# Substitutions in a nanobody against a pterin pyrophosphokinase

The target is 2-amino-4-hydroxy-6-hydroxymethyldihydropteridine pyrophosphokinase from Ignavibacteriota.

Target sequence: MNEEKLNTAFIGIGSNEGDKLENIKAAIHLISKLPHCRIEKVSSFYETLPFGEIVQNNFLNAVIKISTESEPHQLFTELKNIESNLGRIIRQKWGPREIDLDILLFNDLIFSDEIITLPHKGIIYRDFVLVPLVEIEPEIIHPVFNKKLCDFIPELKTKNIINKLSKPLFIEENYLGIK

Starting nanobody, numbered sequentially rather than by an antibody scheme: QVQLQESGGGLVQAGGSLRLSCAASGRTLGLLGSGWYRQAPGKEREFVATIIIYDSTNYADSVKGRFTISRDNAKNTVYLQMNSLKPEDTAVYYCAAFSGPVYRGNTPTESQYQYWGQGTQVTVSS

Structure prediction before any mutation:
């Protein structure tokens, strides 16, 4: 029996194929159904330019804050199962992954192995991670640099975000305790 | 299991420079960071420098501005560039590494380092 402990994690969510908004909504729904897991906050959704050399559709990106009893590797496994299930369900033929889920932060933990690295490397270099994360936690501190994440925003060298969308009403009503 | 091998020690005159290397082998993907400690004869081992993930570094006050820790991840090697050496820098230098976990605000203490090299002698003559 696992020790009962409530952990705080931040999850980066991205989609660039199919109905991107519905993919992200489905991912958040499945995360909310994980055992002993609650969605605490959901950022705005950001439309972003693709990263890398391959021609791709624009992404829709968000960050969520969760409470969970899962430890980092269990959470990683749970998130990878959600990615796989959504990719399989959405992609009837084949194609790129329709949803990406990344653990960005887990408590104040600094940890790395062959499976996960915490804090996630992309936090301070990618506006589509940093901006939504600061939106939902303006005072959050980077565990490695011991510096507020908001203070990294002026240091960003690339600009991938092109649009900021409202949070979907359905998510707020069903997961955040809003009426 | 991680093995650490130091190299680059030796005899140098005051004001000179040396570059120490620490090559890591084995299960290195889980390493969070590496550091250098030194022990002079008759003294306790003391912290010199540390480098952790994302190249966050910290230095002992006695070496700030003279020593630089760096890392080449492709070679699994950590370096200590030691400039403006003084006779007081004479010591056995130990490479150390740890695989976490650690938490915000915690520079690893000596006891948190799980892996240690055999040491390399640095002698600064004047």
């Amino acid at each position: 029996m696992n020790e009962e402990k409530l952990n705080t994690a931040f999850i980066g969510i991205g989609s660039n194929e199919g109905d991107k908004l519905e993919n992200i909504k489905a991912a958040i729904h499945l995360i909310s159904k994980l055992p002993h897991c609650r969605i605490e906050k959901v950022s705005s959704f950001y439309e972003t330019l693709p990263f890398g050399e391959i021609v791709q559709n624009n992404f829709l990106n968000a960050v969520i804050k969760i409470s969970t009893e899962s430890e980092p590797h269990q959470l990683f496994t749970e998130l990878k199962n959600i990615e796989s299930n959504l990719g399989r369900i959405i992609r009837q033929k084949w194609g790129p992954r329709e949803i990406d889920l990344d653990i960005l932060l887990f408590n104040d933990l600094i940890f790395s192995d062959e499976i996960i690295t915490l804090p996630h490397k992309g936090i301070i270099y990618r506006d589509f991670v940093l901006v939504p994360l600061v939106e939902i936690e303006p005072e959050i501190i980077h565990p490695v640099f011991n510096k507020k994440l908001c203070d990294f925003i002026p240091e960003l060298k690339t600009k991938n975000i092109i649009n900021k969308l409202s949070k979907p009403l359905f998510i707020e009503e069903n997961y955040l305790g809003i009426k | 299991q991680v093995q650490l091998q130091e190299s680059g020690g030796g005899l140098v005159q005051a004001g000179g420079s040396l570059r120490l290397s620490c090559a890591a082998s084995g299960r290195t993907l889980g390493l969070l960071g590496s550091g250098w400690y030194r022990q002079a004869p008759g003294k306790e081992r003391e912290f010199v420098a540390t480098i952790i993930i994302y190249d966050s570094t910290n230095y002992a006050d006695s070496v700030k501005g003279r020593f630089t820790i760096s890392r080449d991840n492709a070679k699994n090697t950590v370096y200590l560039q030691m400039n403006s050496l003084k006779p007081e820098d004479t010591a056995v230098y130990y490479c150390a590494a740890f695989s976490g976990p650690v938490y915000r605000g915690n520079t690893p203490t000596e006891s948190q380092y799980q892996y240690w090299g055999q040491g390399t002698q640095v002698t600064v003559s004047s």

All structures and binding effects here are computed, and none has been measured.

## I to P at position 53, Y to D at position 54

In the binder's CDR2, I53 rests against target I110 and V144. Binder Y54 touches target K121, V144 and F145 and hydrogen-bonds to the backbone of P119 and K121.

Predicted binding is far weaker, with no reliable bound arrangement. Aspartate probably cannot replace the ring's reach, and proline may distort the loop.

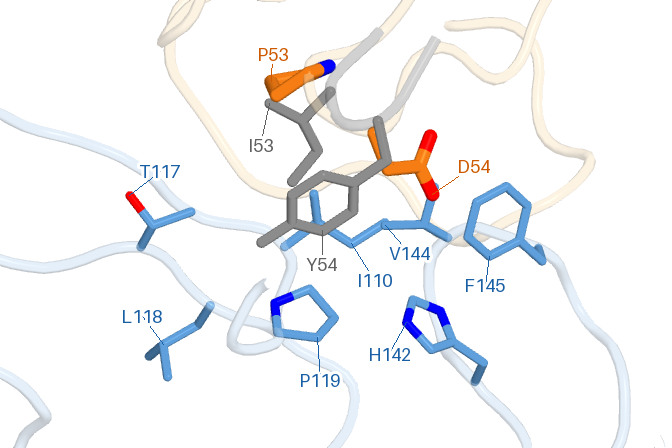
Substitutions to P53 and D54 overlaid on the parent's pose near target I110, P119 and V144, with old side chains gray, new ones orange and target residues blue. The close-ups each come from a single predicted structure, whose polar contacts are dashed; the description keeps to bonds found in a majority of the models.

## L to S at position 32, Y to R at position 103

Binder L32, in CDR1, covers target I110, F111 and S112, while Y103, in CDR3, leans on target L109.

This variant underperforms in silico. Serine only grazes F111 and S112, suggesting lost hydrophobic burial. Arginine still reaches L109, but binder R104 loses its salt bridge to target D108.

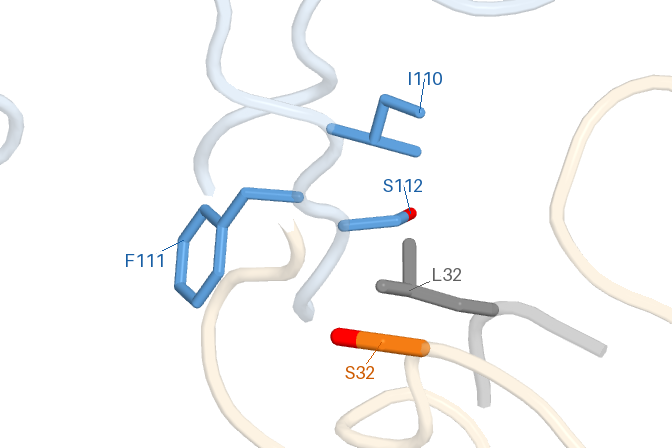
L to S at position 32, beside target I110, F111 and S112.

## P to L at position 101, V to L at position 102

In CDR3, P101 touches target L109, and V102 sits against target I110, sharing a backbone hydrogen bond with it.

The pair is predicted to be beneficial, and this variant becomes the parent. Those contacts persist, and L101 also reaches target F111. The leucines may cover this nonpolar stretch more fully, though their contributions cannot be separated.

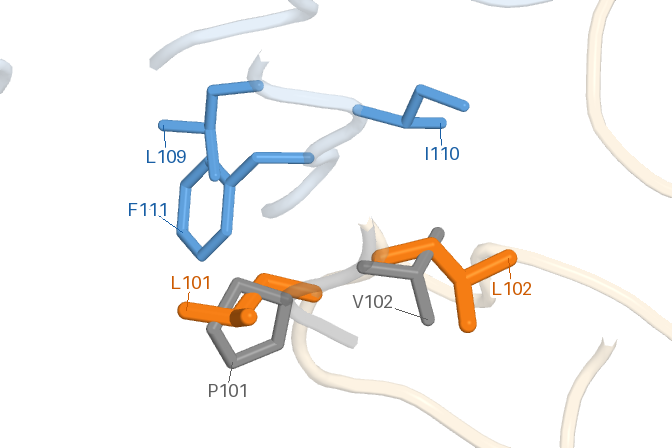
Substitutions to L101 and L102, against target L109, I110 and F111.

## L to V at position 32, I to F at position 53

Both old residues contact target I110, with L32 extending to target F111 and S112, and I53 to target V144.

The substitutions are predicted to be very harmful, and no convincing complex forms. Valine may fall short of the surface, or phenylalanine may crowd it.

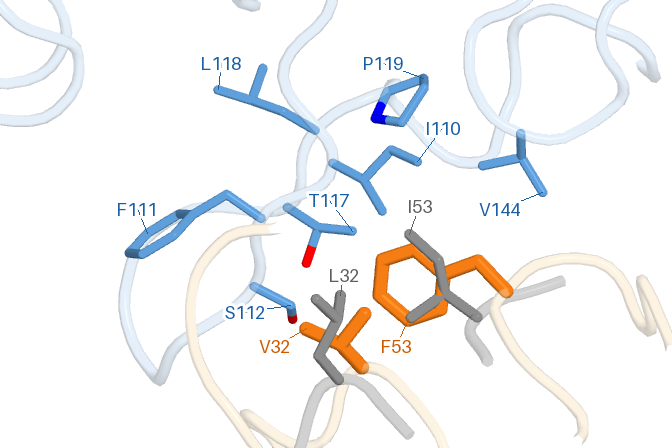
Substitutions to V32 and F53, near target I110, F111 and V144.

## L to K at position 101, L to I at position 102

The parent's L101 contacts target L109 and F111, and its L102 pairs with target I110.

Predicted binding is weaker. Both new residues keep these partners, so the contacts leave the decline unexplained. Lysine's charge or isoleucine's branching near the backbone could be responsible.

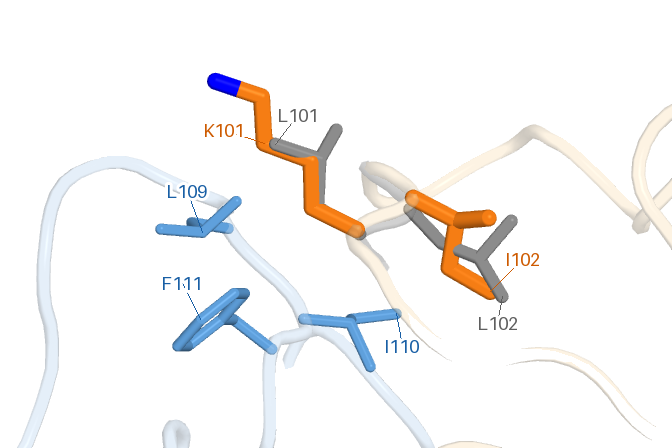
Substitutions to K101 and I102, beside target L109, I110 and F111.

## L to A at position 32, L to D at position 102

These binder leucines converge on target I110 from CDR1 and CDR3.

Replacing them is predicted to diminish binding sharply, leaving no dependable pose. Alanine removes nonpolar surface, and aspartate would probably be costly to bury against I110.

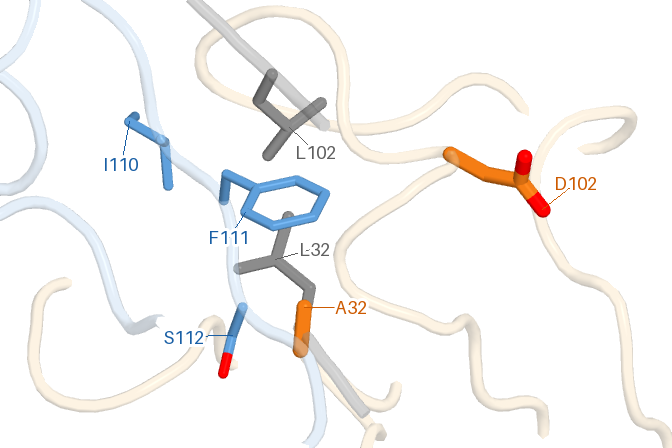
Substitutions to A32 and D102, overlaid on the parent's pose by target I110, F111 and S112.

## R to E at position 27, G to Q at position 105

R27 in CDR1 forms a salt bridge with target E114, while G105 in CDR3 just brushes target P143.

The variant badly underperforms in silico and cannot be placed with confidence. Glutamate may repel E114, and losing glycine may restrict the shape of CDR3.

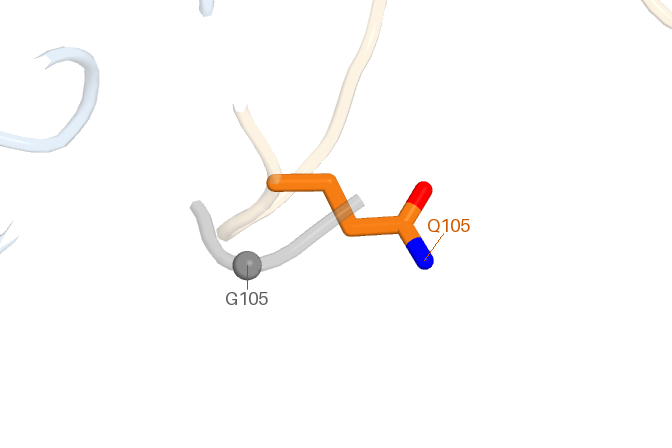
G to Q at position 105, with no target residue near enough to draw.

## I to L at position 53, Q to M at position 112

Binder I53 touches target I110 and V144, whereas binder Q112, in CDR3, has no consistent partner.

Predicted binding is stronger, and both substitutions carry forward. L53 adds target T117 to its neighbours, and binder R104 gains a hydrogen bond to target N146. A better leucine fit is plausible, although M112, still without a steady contact, could act indirectly.

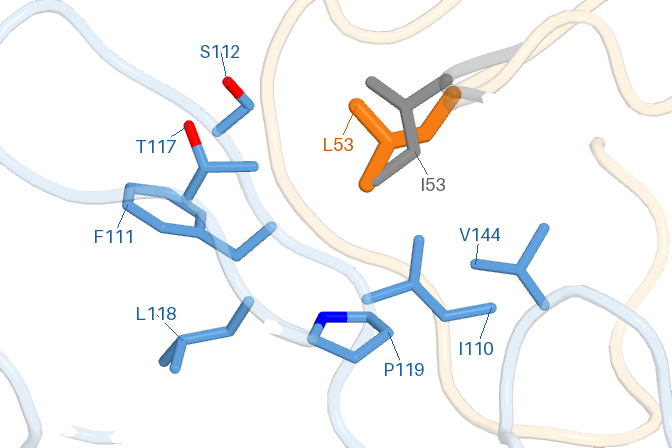
I to L at position 53, among target I110, T117 and V144.

## G to F at position 100, R to W at position 104

Binder G100 skims target I110 and F111. Binder R104 holds target D108 through a salt bridge and a backbone hydrogen bond, and also contacts I141, P143 and N146.

This pair is predicted to be strongly deleterious, with no credible pose. Tryptophan cannot supply the charge, and phenylalanine may not fit where glycine sits.

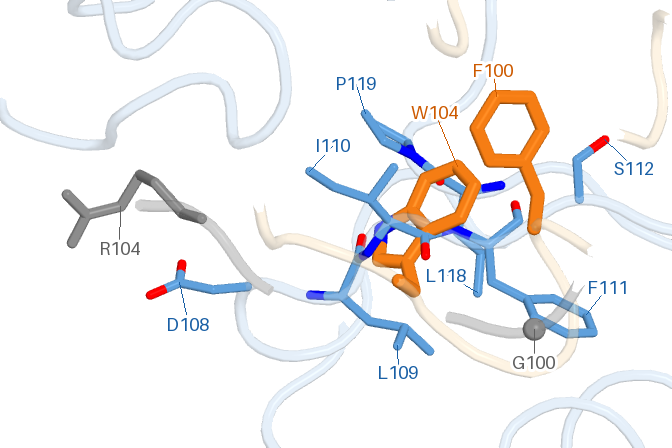
Substitutions to F100 and W104, overlaid on the parent's pose near target D108, I110 and F111.

## L to P at position 101, L to V at position 102

The binder's two leucines, lying along target L109, I110 and F111, return to their starting identities.

The reversal is predicted to diminish binding. Local contacts survive, though binder R104 loses its hydrogen bond to target N146. Even proline reaches F111 here, so that contact alone seems not to explain the leucines' advantage.

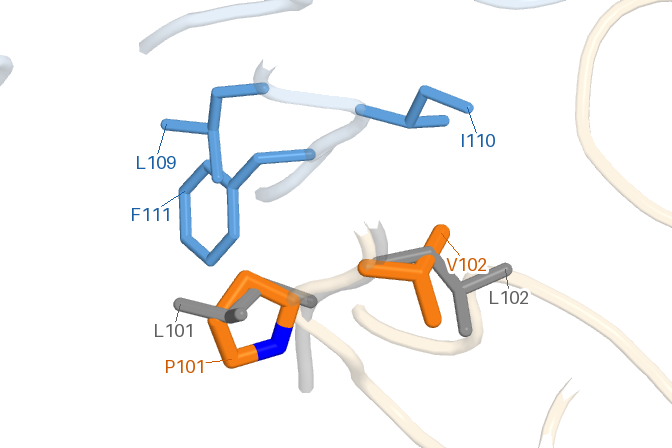
Substitutions to P101 and V102, along target L109, I110 and F111.

## R to T at position 27, Y to E at position 103

In the parent, R27 pairs with target E114 and Y103 rests on target L109.

Predicted binding is much weaker, and the binder's placement becomes uncertain. Threonine cannot form the salt bridge, while glutamate probably suits neither nonpolar L109 nor the target's nearby D108.

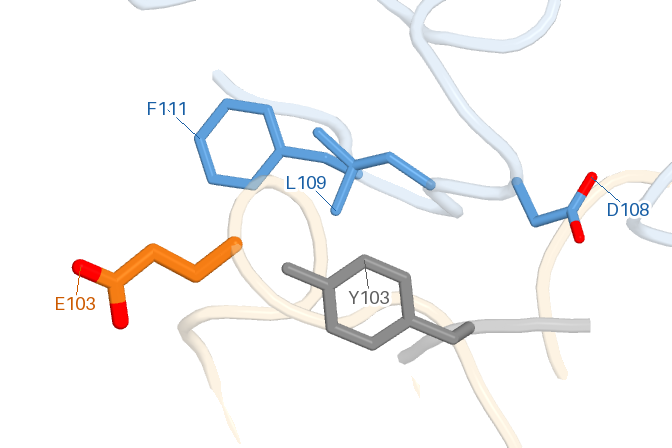
Y to E at position 103, overlaid on the parent's pose by target D108, L109 and F111.

## L to D at position 32, Y to F at position 54

Binder L32 covers target I110 and F111, and binder Y54 hydrogen-bonds to the target backbone at P119 and K121.

The combination is predicted to be severely harmful, yielding no trustworthy complex. Either a charge against the nonpolar patch or the missing tyrosine hydroxyl could account for it.

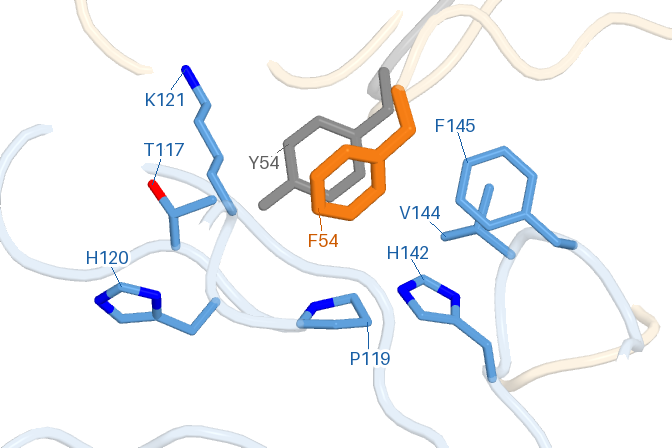
Y to F at position 54, near target P119, K121, V144 and F145.

## L to K at position 101, T to L at position 107

L101 contacts target L109 and F111, while T107, also in CDR3, makes no lasting contact.

This variant outperforms the parent in silico and replaces it. K101 keeps both partners, presumably through its aliphatic stem, and L107 gains no steady one, so the contacts do not explain the gain. Lysine's acceptance here casts suspicion on I102 in the earlier pairing, unless L107 is compensating.

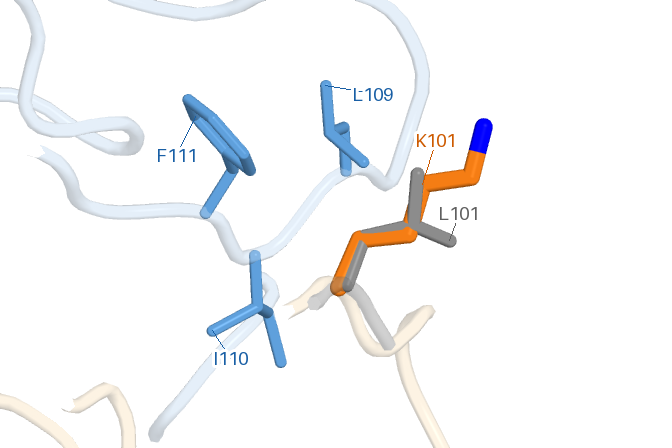
L to K at position 101, beside target L109, I110 and F111.

## K to F at position 101, N to Q at position 106

Binder K101 lies across target L109 and F111, and N106 in CDR3 has no stable partner.

The substitutions are predicted to be roughly neutral, so the parent stays. F101 touches the same residues and Q106 remains unengaged, suggesting that a ring at 101 adds little.

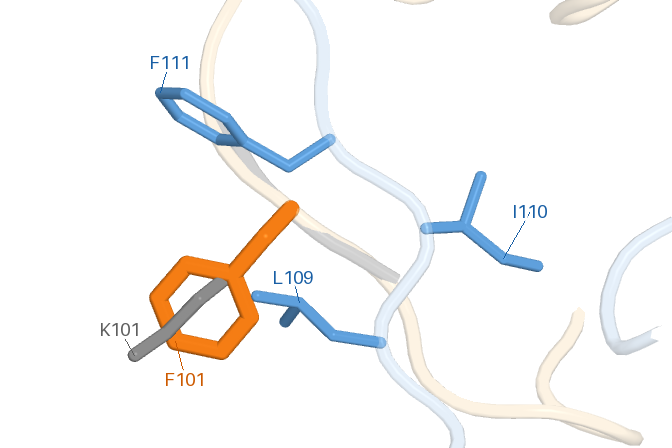
K to F at position 101, beside target L109, I110 and F111.

## Y to N at position 103, R to V at position 104

Binder Y103 touches target L109, while R104 spans target D108, I141, P143 and N146.

Predicted binding is far weaker. N103 has no consistent contact, and V104 touches target D108 and I110 without the salt bridge or backbone bond. Hydrogen bonds appear at target S112, but binder L53 leaves target I110 and V144, suggesting that the whole interface shifts.

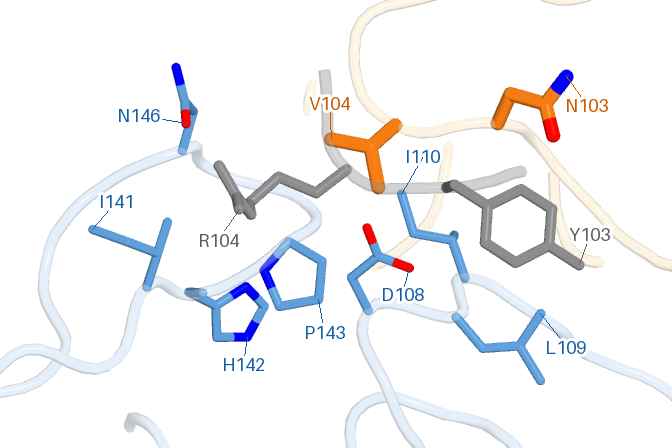
Substitutions to N103 and V104, near target D108, L109, I110 and P143.

## What this target wants from a binder

The best design carries L53, K101, L102, L107 and M112. Its predicted binding is far stronger than the start's, and its interface is modelled confidently.

Final sequence: QVQLQESGGGLVQAGGSLRLSCAASGRTLGLLGSGWYRQAPGKEREFVATIILYDSTNYADSVKGRFTISRDNAKNTVYLQMNSLKPEDTAVYYCAAFSGKLYRGNLPTESMYQYWGQGTQVTVSS

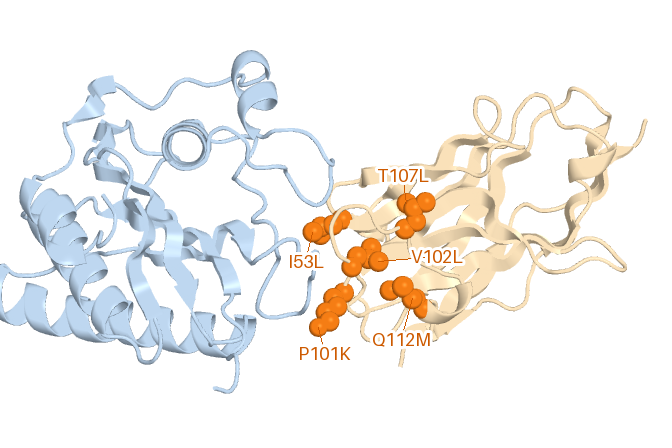
The final complex, with the target pale blue, the binder pale orange and side chains that differ from the start as orange spheres.

The predictions favor leucines at binder positions 32, 53 and 102 around target I110, with 102 also pairing backbone to backbone. Around that core they favor tyrosine at 54 for the target's P119 and K121 backbone, tyrosine at 103 against target L109, and arginines at 27 and 104 facing target E114 and D108. Position 101 appears more tolerant, accepting leucine, lysine or phenylalanine.

Every variant changes two residues, so individual preferences remain inferences. With that limit, the predictions argue against acidic residues at the interface, a smaller side chain at 32, bulky rings at 53 or 100, and removing either arginine.